The target was an FMN-dependent dehydrogenase, possibly a single domain of it.

Target sequence: MPSFRVIVSVGRLRPGVAAQSVETAAAEAAAELTVVEATGVDAVAGEARLTVRFLADGAEEALRIAEHTVAGVQRCAEVGRWQLTERVGGRWFRRA

Starting nanobody, numbered sequentially along the chain: EVQLVESGGGLVQAGGSLRLSCVASGISIEDYVLAWYRQPPGNERDWVATIWGDLTFYADSVKGRFTVSRDNAKNTLYLQMNSLEPEDTATYYCWDFDGSIWGQGTLVTVSS

Predicted starting complex, target first:
């Protein structure tokens, strides 16, 4: 089964929300629909970015899962840009 | 209005320490993604550190030497810089990701 990542730029936390809770919420949202392989938060050029890696049967299903995951993040924090990538041959290719 | 004001820069010898401050007004820094950047003379701004809630992230060049933190009661972001090297010479800026707001900067000069 192919592996995908949704990568979400995150911003202002909702009042009373810990940043760790946002990562958990994202993982839980994705887990409602598929197998979550990994999550992480890092900073890229100063922006905080949340990554959820998951399994899907193709880009169409992966996009639905990514949108569901982003909605989970949006309940907890501001969401900027996000993207979907697929792992092919050890490399990542943007699908959305 | 949102304002960020950096302070604490100065001249320091290599191996020394400085603590920079960034006082915010118009936002509560507790919830925001905040960062330190620096601009060495004649170069572009480089990312230094980011804080998001209780999570902190550092550029490889400063890991283990610099610490970002905040004091929510004072609405102030800090950058503790230890083991300073001449390559750390730069104007240091704080930055608010959500509002795309920069401070005016504070100059740090590290001498040999």
């Amino acid at each position: 089964m192919p592996s995908f990542r949704v990568i979400v730029s995150v911003g202002r936390l909702r009042p009373g929300v810990a940043a760790q809770s946002v990562e958990t919420a994202a993982a839980e949202a994705a887990a409602e629909l598929t197998v979550v392989e990994a999550t992480g938060v890092d900073a890229v050029a100063g922006e905080a970015r949340l990554t959820v890696r998951f399994l899907a049967d193709g880009a169409e299903e992966a996009l639905r899962i990514a949108e569901h995951t982003v909605a989970g993040v949006q309940r907890c924090a501001e969401v900027g840009r996000w993207q979907l990538t697929e792992r092919v041959g050890g490399r990542w290719f943007r699908r959305a | 209005e949102v304002q960020l004001v950096e302070s604490g820069g100065g001249l320091v010898q290599a191996g020394g320490s400085l603590r920079l401050s960034c006082v915010a007004s118009g936002i509560s820094i507790e919830d925001y993604v905040l960062a330190w950047y620096r601009q060495p003379p004649g170069n572009e701004r480089d990312w230094v550190a980011t804080i998001w809630g209780d999570l902190t992230f550092y550029a490889d060049s400063v890991k283990g030497r610099f610490t970002v933190s905040r004091d929510n009661a004072k609405n102030t972001l800090y950058l503790q810089m230890n083991s300073l090297e001449p390559e750390d010479t730069a104007t240091y800026y704080c930055w608010d990701f959500d509002g795309s707001i920069w401070g005016q900067g504070t100059l740090v000069t590290v001498s040999s």

All structures and binding effects described here came from computation, not from measurement.

Mutant 1 combined D31I in the binder's CDR1 with G53L in CDR2. D31 had shared a backbone hydrogen bond with target L13, while G53 only grazed target L13 and A19. The mutant's predicted engagement with the target faded. I31 kept the backbone bond and leaned against L13, and L53 settled against L13 and A19. However, binder Y32 lost its hydrogen bond to target R12, and binder L55 lost touch with A19. The added bulk may have displaced these neighbours, though neither swap could be blamed individually. The starting design remained the parent.

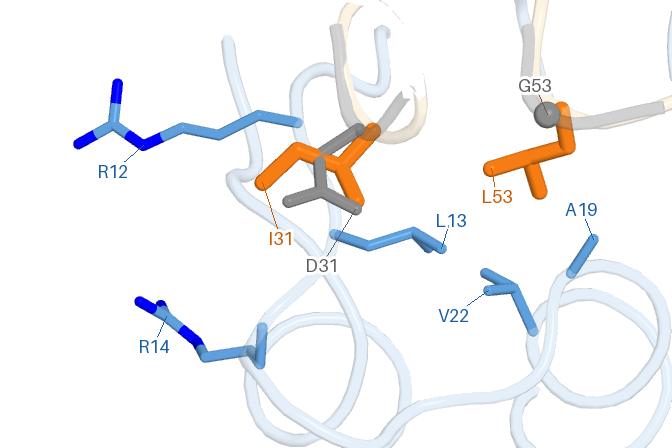
D31I and G53L near target R12, L13 and A19, with old side chains in gray, new ones in orange and target residues in blue. Here and below, any dashes link polar atoms that lie close in one sampled model; only those that persist from model to model count as bonds in the text.

Mutant 2 carried F57S in CDR2, where the phenylalanine had lain across the target strand at V41, D42 and A43. Its modelled grip on the target loosened sharply. Serine reached only A43. Binder T50 and L55 picked up contacts nearby, but binder V33 came away from target A48, and binder W47 from target A43 and G46. A small polar side chain probably could not replace the broad ring that covered this strand, and the swap was dropped.

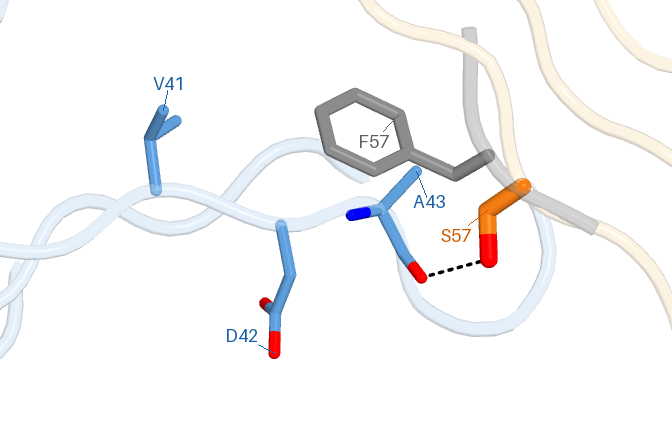
F57S beside target V41, D42 and A43.

Mutant 3 paired G53R with F97L. G53 had sat at the fringe of target L13 and A19, and F97, in CDR3, had rested on target G11 and E47. The computed verdict was greatly reduced binding. No reliable bound arrangement emerged, so there were no new contacts to read. A long, charged arginine may have fitted poorly beside a hydrophobic patch, or leucine may have been a poor substitute for the flat ring. Neither swap was kept.

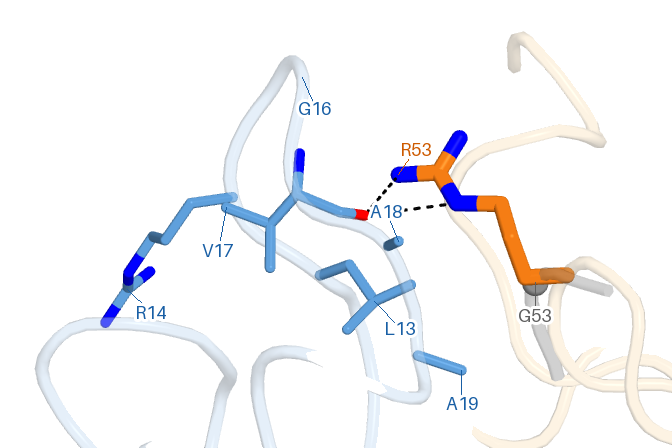
G53R near target L13, R14, G16 and A19.

Mutant 4 made the swap T50M in CDR2. The threonine had hydrogen-bonded to the backbone of target G46. Judged against the parent, the mutant's predicted hold was far looser, and its position on the target was uncertain. Methionine lacks threonine's hydroxyl and is longer, so it plausibly both removed the bond and crowded a close approach to the target loop. The parent kept T50.

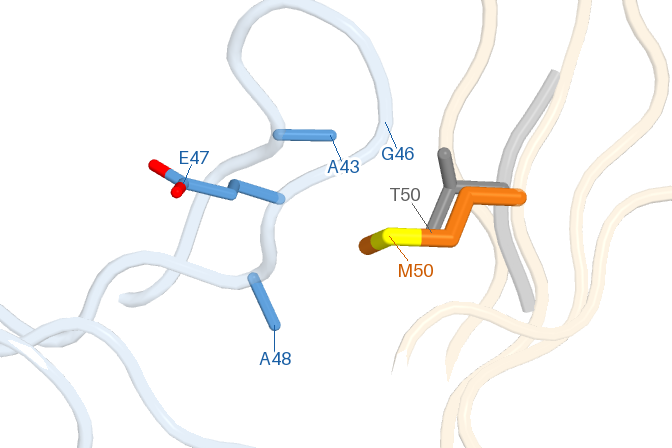
T50M beside target A43, G46, E47 and A48.

Mutant 5 introduced F57R, again replacing the ring that covered target V41, D42 and A43. In summary, the swap was a large predicted setback, and the complex could not be modelled with confidence. Arginine might have been expected to pair with D42, but no benefit appeared. Together with the serine result, this suggested that the site needed nonpolar coverage more than a polar partner. F57 stayed.

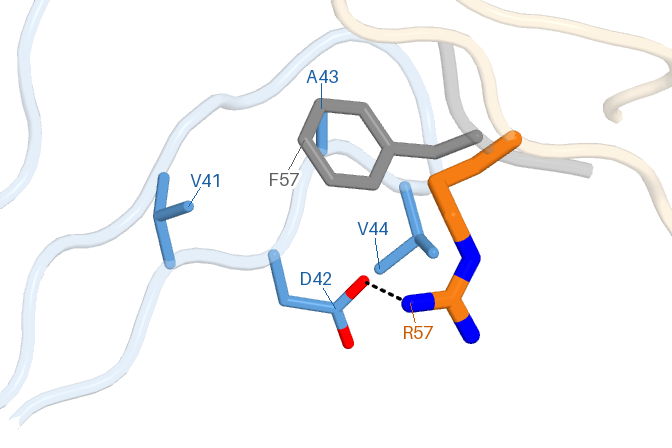
F57R alongside target V41, D42, A43 and V44.

Mutant 6 changed adjacent CDR3 residues with F97W and D98G. F97 had touched target G11 and E47, while D98 had lain against target G11 and R12 and hydrogen-bonded to the R12 backbone. The mutant's modelled engagement with the target intensified. W97 kept the old contacts and extended to target V10 and G80, whereas G98 made no lasting contact. Glycines leave a strand's surface open, which may have suited the broad indole ring. Removing the aspartate may also have eased repulsion from target E47 and E78, so the credit could not be divided. This mutant became the parent.

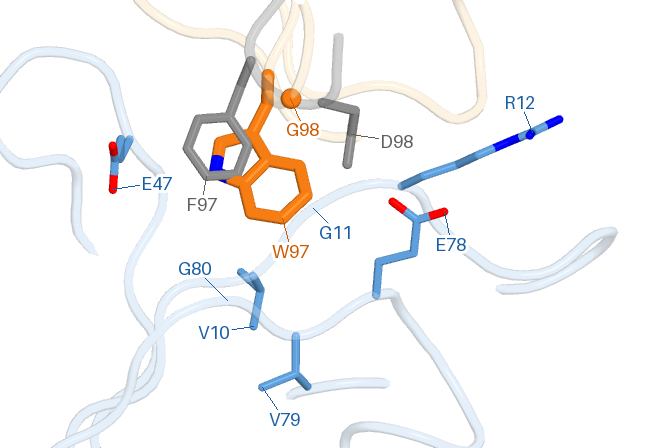
F97W and D98G near target V10, G11, R12, E47, E78 and G80.

Mutant 7 combined D31N with W52F. D31 had made its backbone bond to target L13. W52, in CDR2, had nestled among target V10, L13, A19, V22, V41 and A48 and hydrogen-bonded to the backbone of G11. The mutant's computed grip loosened greatly. N31 preserved the backbone bond, but F52 no longer reached V22 or V41 and lost the bond to G11. Phenylalanine is smaller and lacks the indole NH, which made it the likelier cause, although D31N could have contributed. Both swaps were discarded.

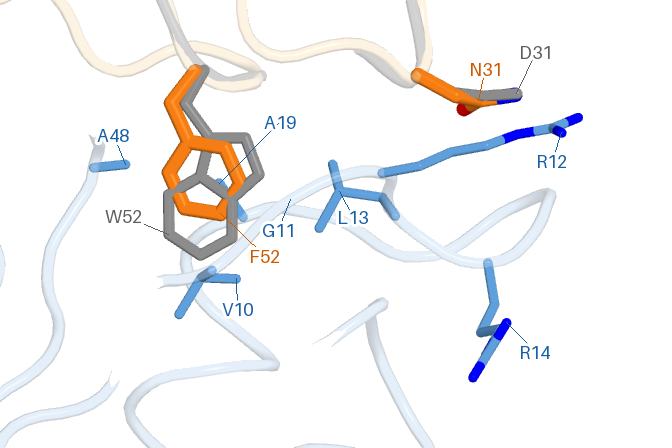
W52F and D31N with target V10, G11, L13, A19 and A48.

Mutant 8 carried E30D and Y32L in CDR1. E30 had just brushed target L13, while Y32 had both lain against target R12 and hydrogen-bonded to it. The predicted verdict was reduced binding. D30 had no persistent contact, and L32 still touched R12 but could not bond to it. Tyrosine offers an arginine both an aromatic face and a hydroxyl, and losing these was the more plausible explanation, though the swaps were not separated. The parent was unchanged.

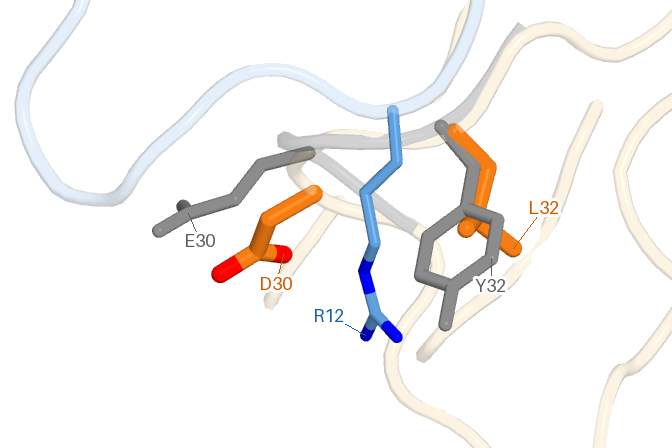
Y32L and E30D with target R12.

Mutant 9 paired D31N with W52L, altering the residue backbone-bonded to target L13 and the tryptophan in the hydrophobic pocket beside target G11. Relative to the parent, its modelled hold was looser. N31 kept the backbone bond and also leaned on L13, while L52 touched only L13. Leucine probably left much of the pocket empty. The contacts did not explain why this loss was milder than that of mutant 7, which had retained more of them. Neither swap was carried forward.

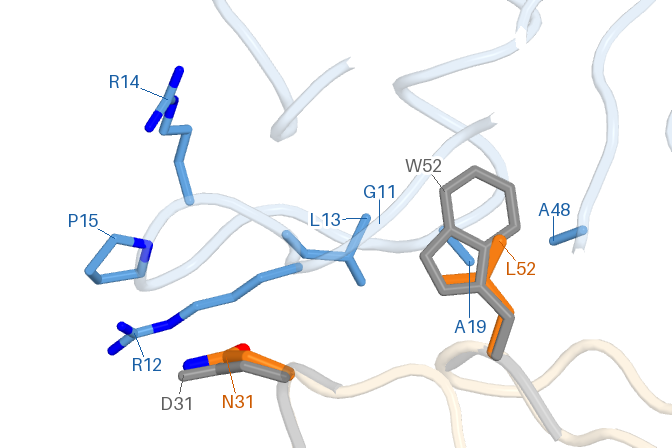
W52L and D31N near target G11, L13, A19 and A48.

Mutant 10 made the single swap G98S, at a CDR3 position where glycine had no stable contact with the target. The swap amounted to a predicted improvement. S98 formed a hydrogen bond to target E78. A small, neutral hydroxyl can donate to a carboxylate without bringing a like charge or much bulk, which probably accounted for the gain. The new parent carried W97 and S98.

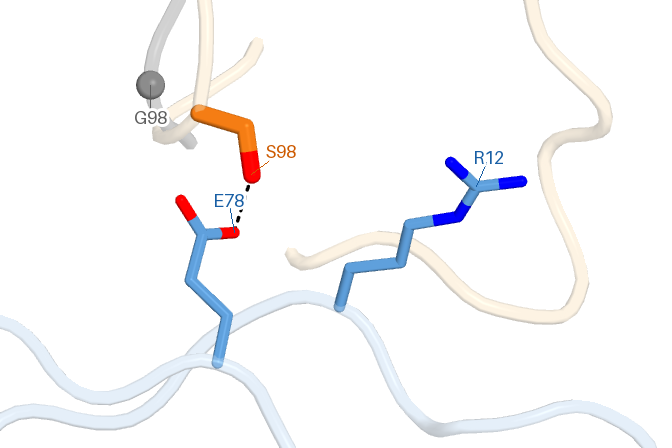
G98S near target R12 and E78.

Mutant 11 combined A35I, at the end of CDR1, with S98V. A35 had made only glancing contact with target G46, and S98 had supplied the bond to target E78. The mutant's computed engagement with the target weakened. I35 pressed against G46, but V98 scarcely reached E78, and binder W97 lost its own contact with that glutamate. Valine cannot donate a side-chain hydrogen bond, which fitted the idea that the hydroxyl mattered, though crowding by I35 was also possible. The parent stood.

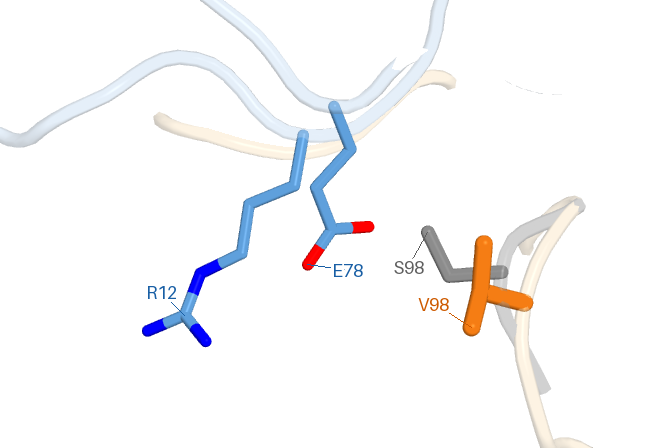
S98V near target R12 and E78.

Mutant 12 carried W97Y. The tryptophan had spread over target V10, G11, E47, E78 and G80. The predicted grip on the target neither tightened nor loosened appreciably. Y97 touched only G11 and E47, as the original phenylalanine had. An aromatic ring over those residues therefore seemed sufficient, and tryptophan's wider reach could not be assumed to explain the gain in mutant 6. The parent retained W97.

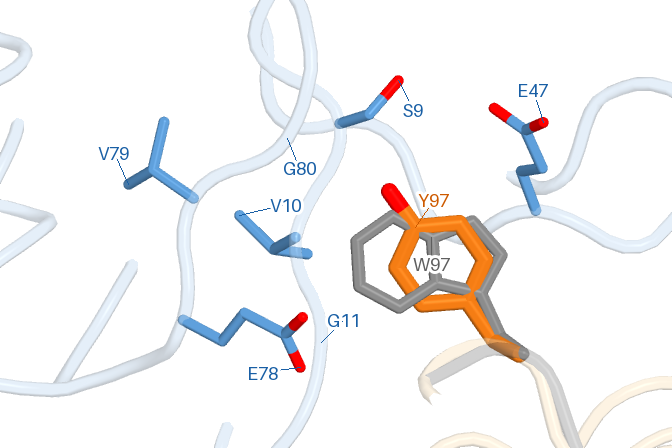
W97Y over target V10, G11, E47, E78 and G80.

Mutant 13 paired E30R with F57L. E30 had no sustained contact in this parent, and F57 still spanned target V41, D42 and A43. The modelled verdict was weaker binding. R30 likewise found no partner. L57 kept D42 and A43 but lost V41, and binder L55 slipped away from target Q20. Leucine seemed to preserve part of the nonpolar cover, consistent with a smaller loss than serine or arginine had caused, although the charge reversal at position 30 may also have mattered. Both swaps were set aside.

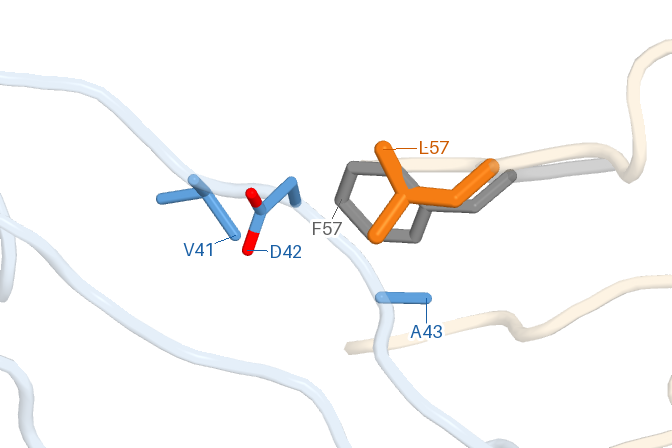
F57L beside target V41, D42 and A43.

Mutant 14 combined T50I and L55P in CDR2. T50 had bonded to the backbone of target G46, and L55 had rested against target A19, Q20 and V41. Compared with the parent, the mutant's predicted hold was much looser, and no dependable binding geometry was found. Isoleucine, like methionine earlier, removed the hydroxyl at position 50, while proline may have distorted the loop carrying binder W52. Either could have been responsible, and neither was kept.

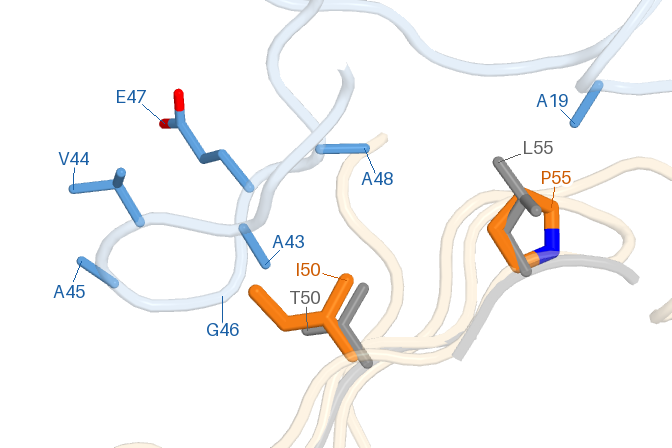
L55P and T50I, laid onto the parent's pose, near target A19, A43, G46 and A48.

Mutant 15 carried W52F alone. As before, the tryptophan had filled the pocket lined by target V10, L13, A19, V22, V41 and A48 and had bonded to the G11 backbone. Overall, the swap was a computed setback. F52 again lost V22, V41 and the hydrogen bond, and a new contact between binder T50 and target A43 did not compensate. This isolated a cost at position 52, probably from the loss of the indole's size, its NH or both. The steeper fall in mutant 7 might have reflected D31N or the different parent. W52 stayed.

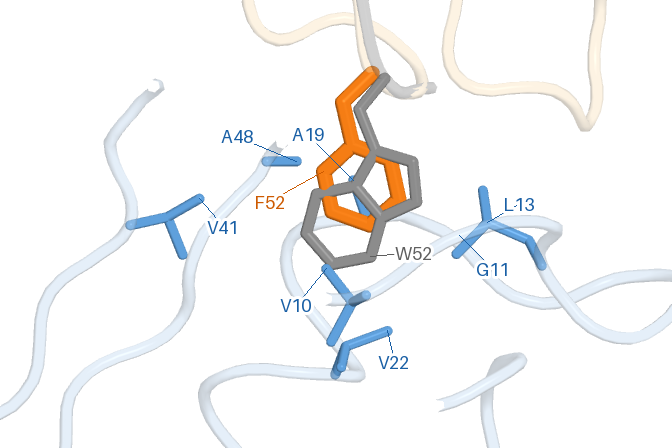
W52F among target V10, G11, L13, A19, V22, V41 and A48.

Mutant 16 combined D31Y with S100N in CDR3. D31 had contributed only its backbone bond to target L13, and S100 had no regular contact with the target. The mutant's predicted engagement with the target strengthened. Y31 kept the backbone bond, lay against target L13 and P15, and hydrogen-bonded to the backbone of target G16, while N100 stayed clear of the target. Aromatic rings sit well against proline, and tyrosine could reach further along this loop than isoleucine or asparagine had. D31Y was thus the likelier source of the gain, though it was not tried alone. Both swaps were carried forward.

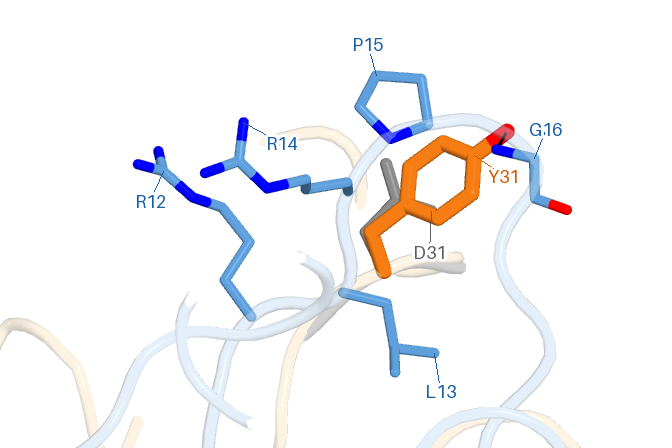
D31Y along target L13, R14, P15 and G16.

Mutant 16 was the best design overall, differing from the start by D31Y, F97W, D98S and S100N. Its interface was modelled with confidence, and its predicted binding was far better than that of the starting nanobody.

Final sequence: EVQLVESGGGLVQAGGSLRLSCVASGISIEYYVLAWYRQPPGNERDWVATIWGDLTFYADSVKGRFTVSRDNAKNTLYLQMNSLEPEDTATYYCWDWSGNIWGQGTLVTVSS

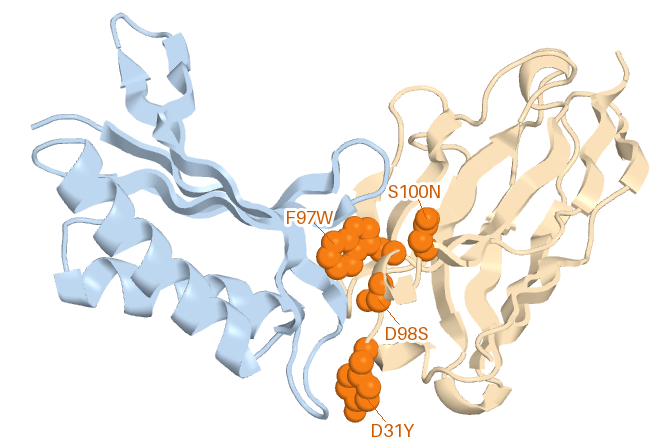
The whole final complex, with the target in pale blue, the binder in pale orange and side chains that differ from the start as orange spheres.

The predictions favored a binder that covered this target's small and nonpolar residues with aromatic rings and placed hydrogen bonds along its exposed backbone. In CDR2, that meant tryptophan at 52 to fill the pocket and bond to target G11, phenylalanine at 57 across the target's V41 to A43 strand, and a small hydroxyl-bearing residue at 50 facing target G46. In CDR1, tyrosines were preferred at 31, along the target's L13 to G16 loop, and at 32, against target R12. CDR3 did best with tryptophan or tyrosine at 97 over target G11 and E47, and with serine at 98 bonding to target E78. Binder V33, Y37, W47, L55 and W95 completed the interface, though their individual importance was not established.

The predictions argued against shrinking 52 or 57, putting a polar or charged side chain at 57, and replacing the hydroxyl at 50 with a larger hydrophobic group. Bulk at 35 or 53, leucine at 32 or 97, proline at 55 and valine at 98 were also disfavored, with less certainty because each came with another swap. Added contacts were no guarantee of stronger predicted binding, particularly when existing hydrogen bonds were lost along the way.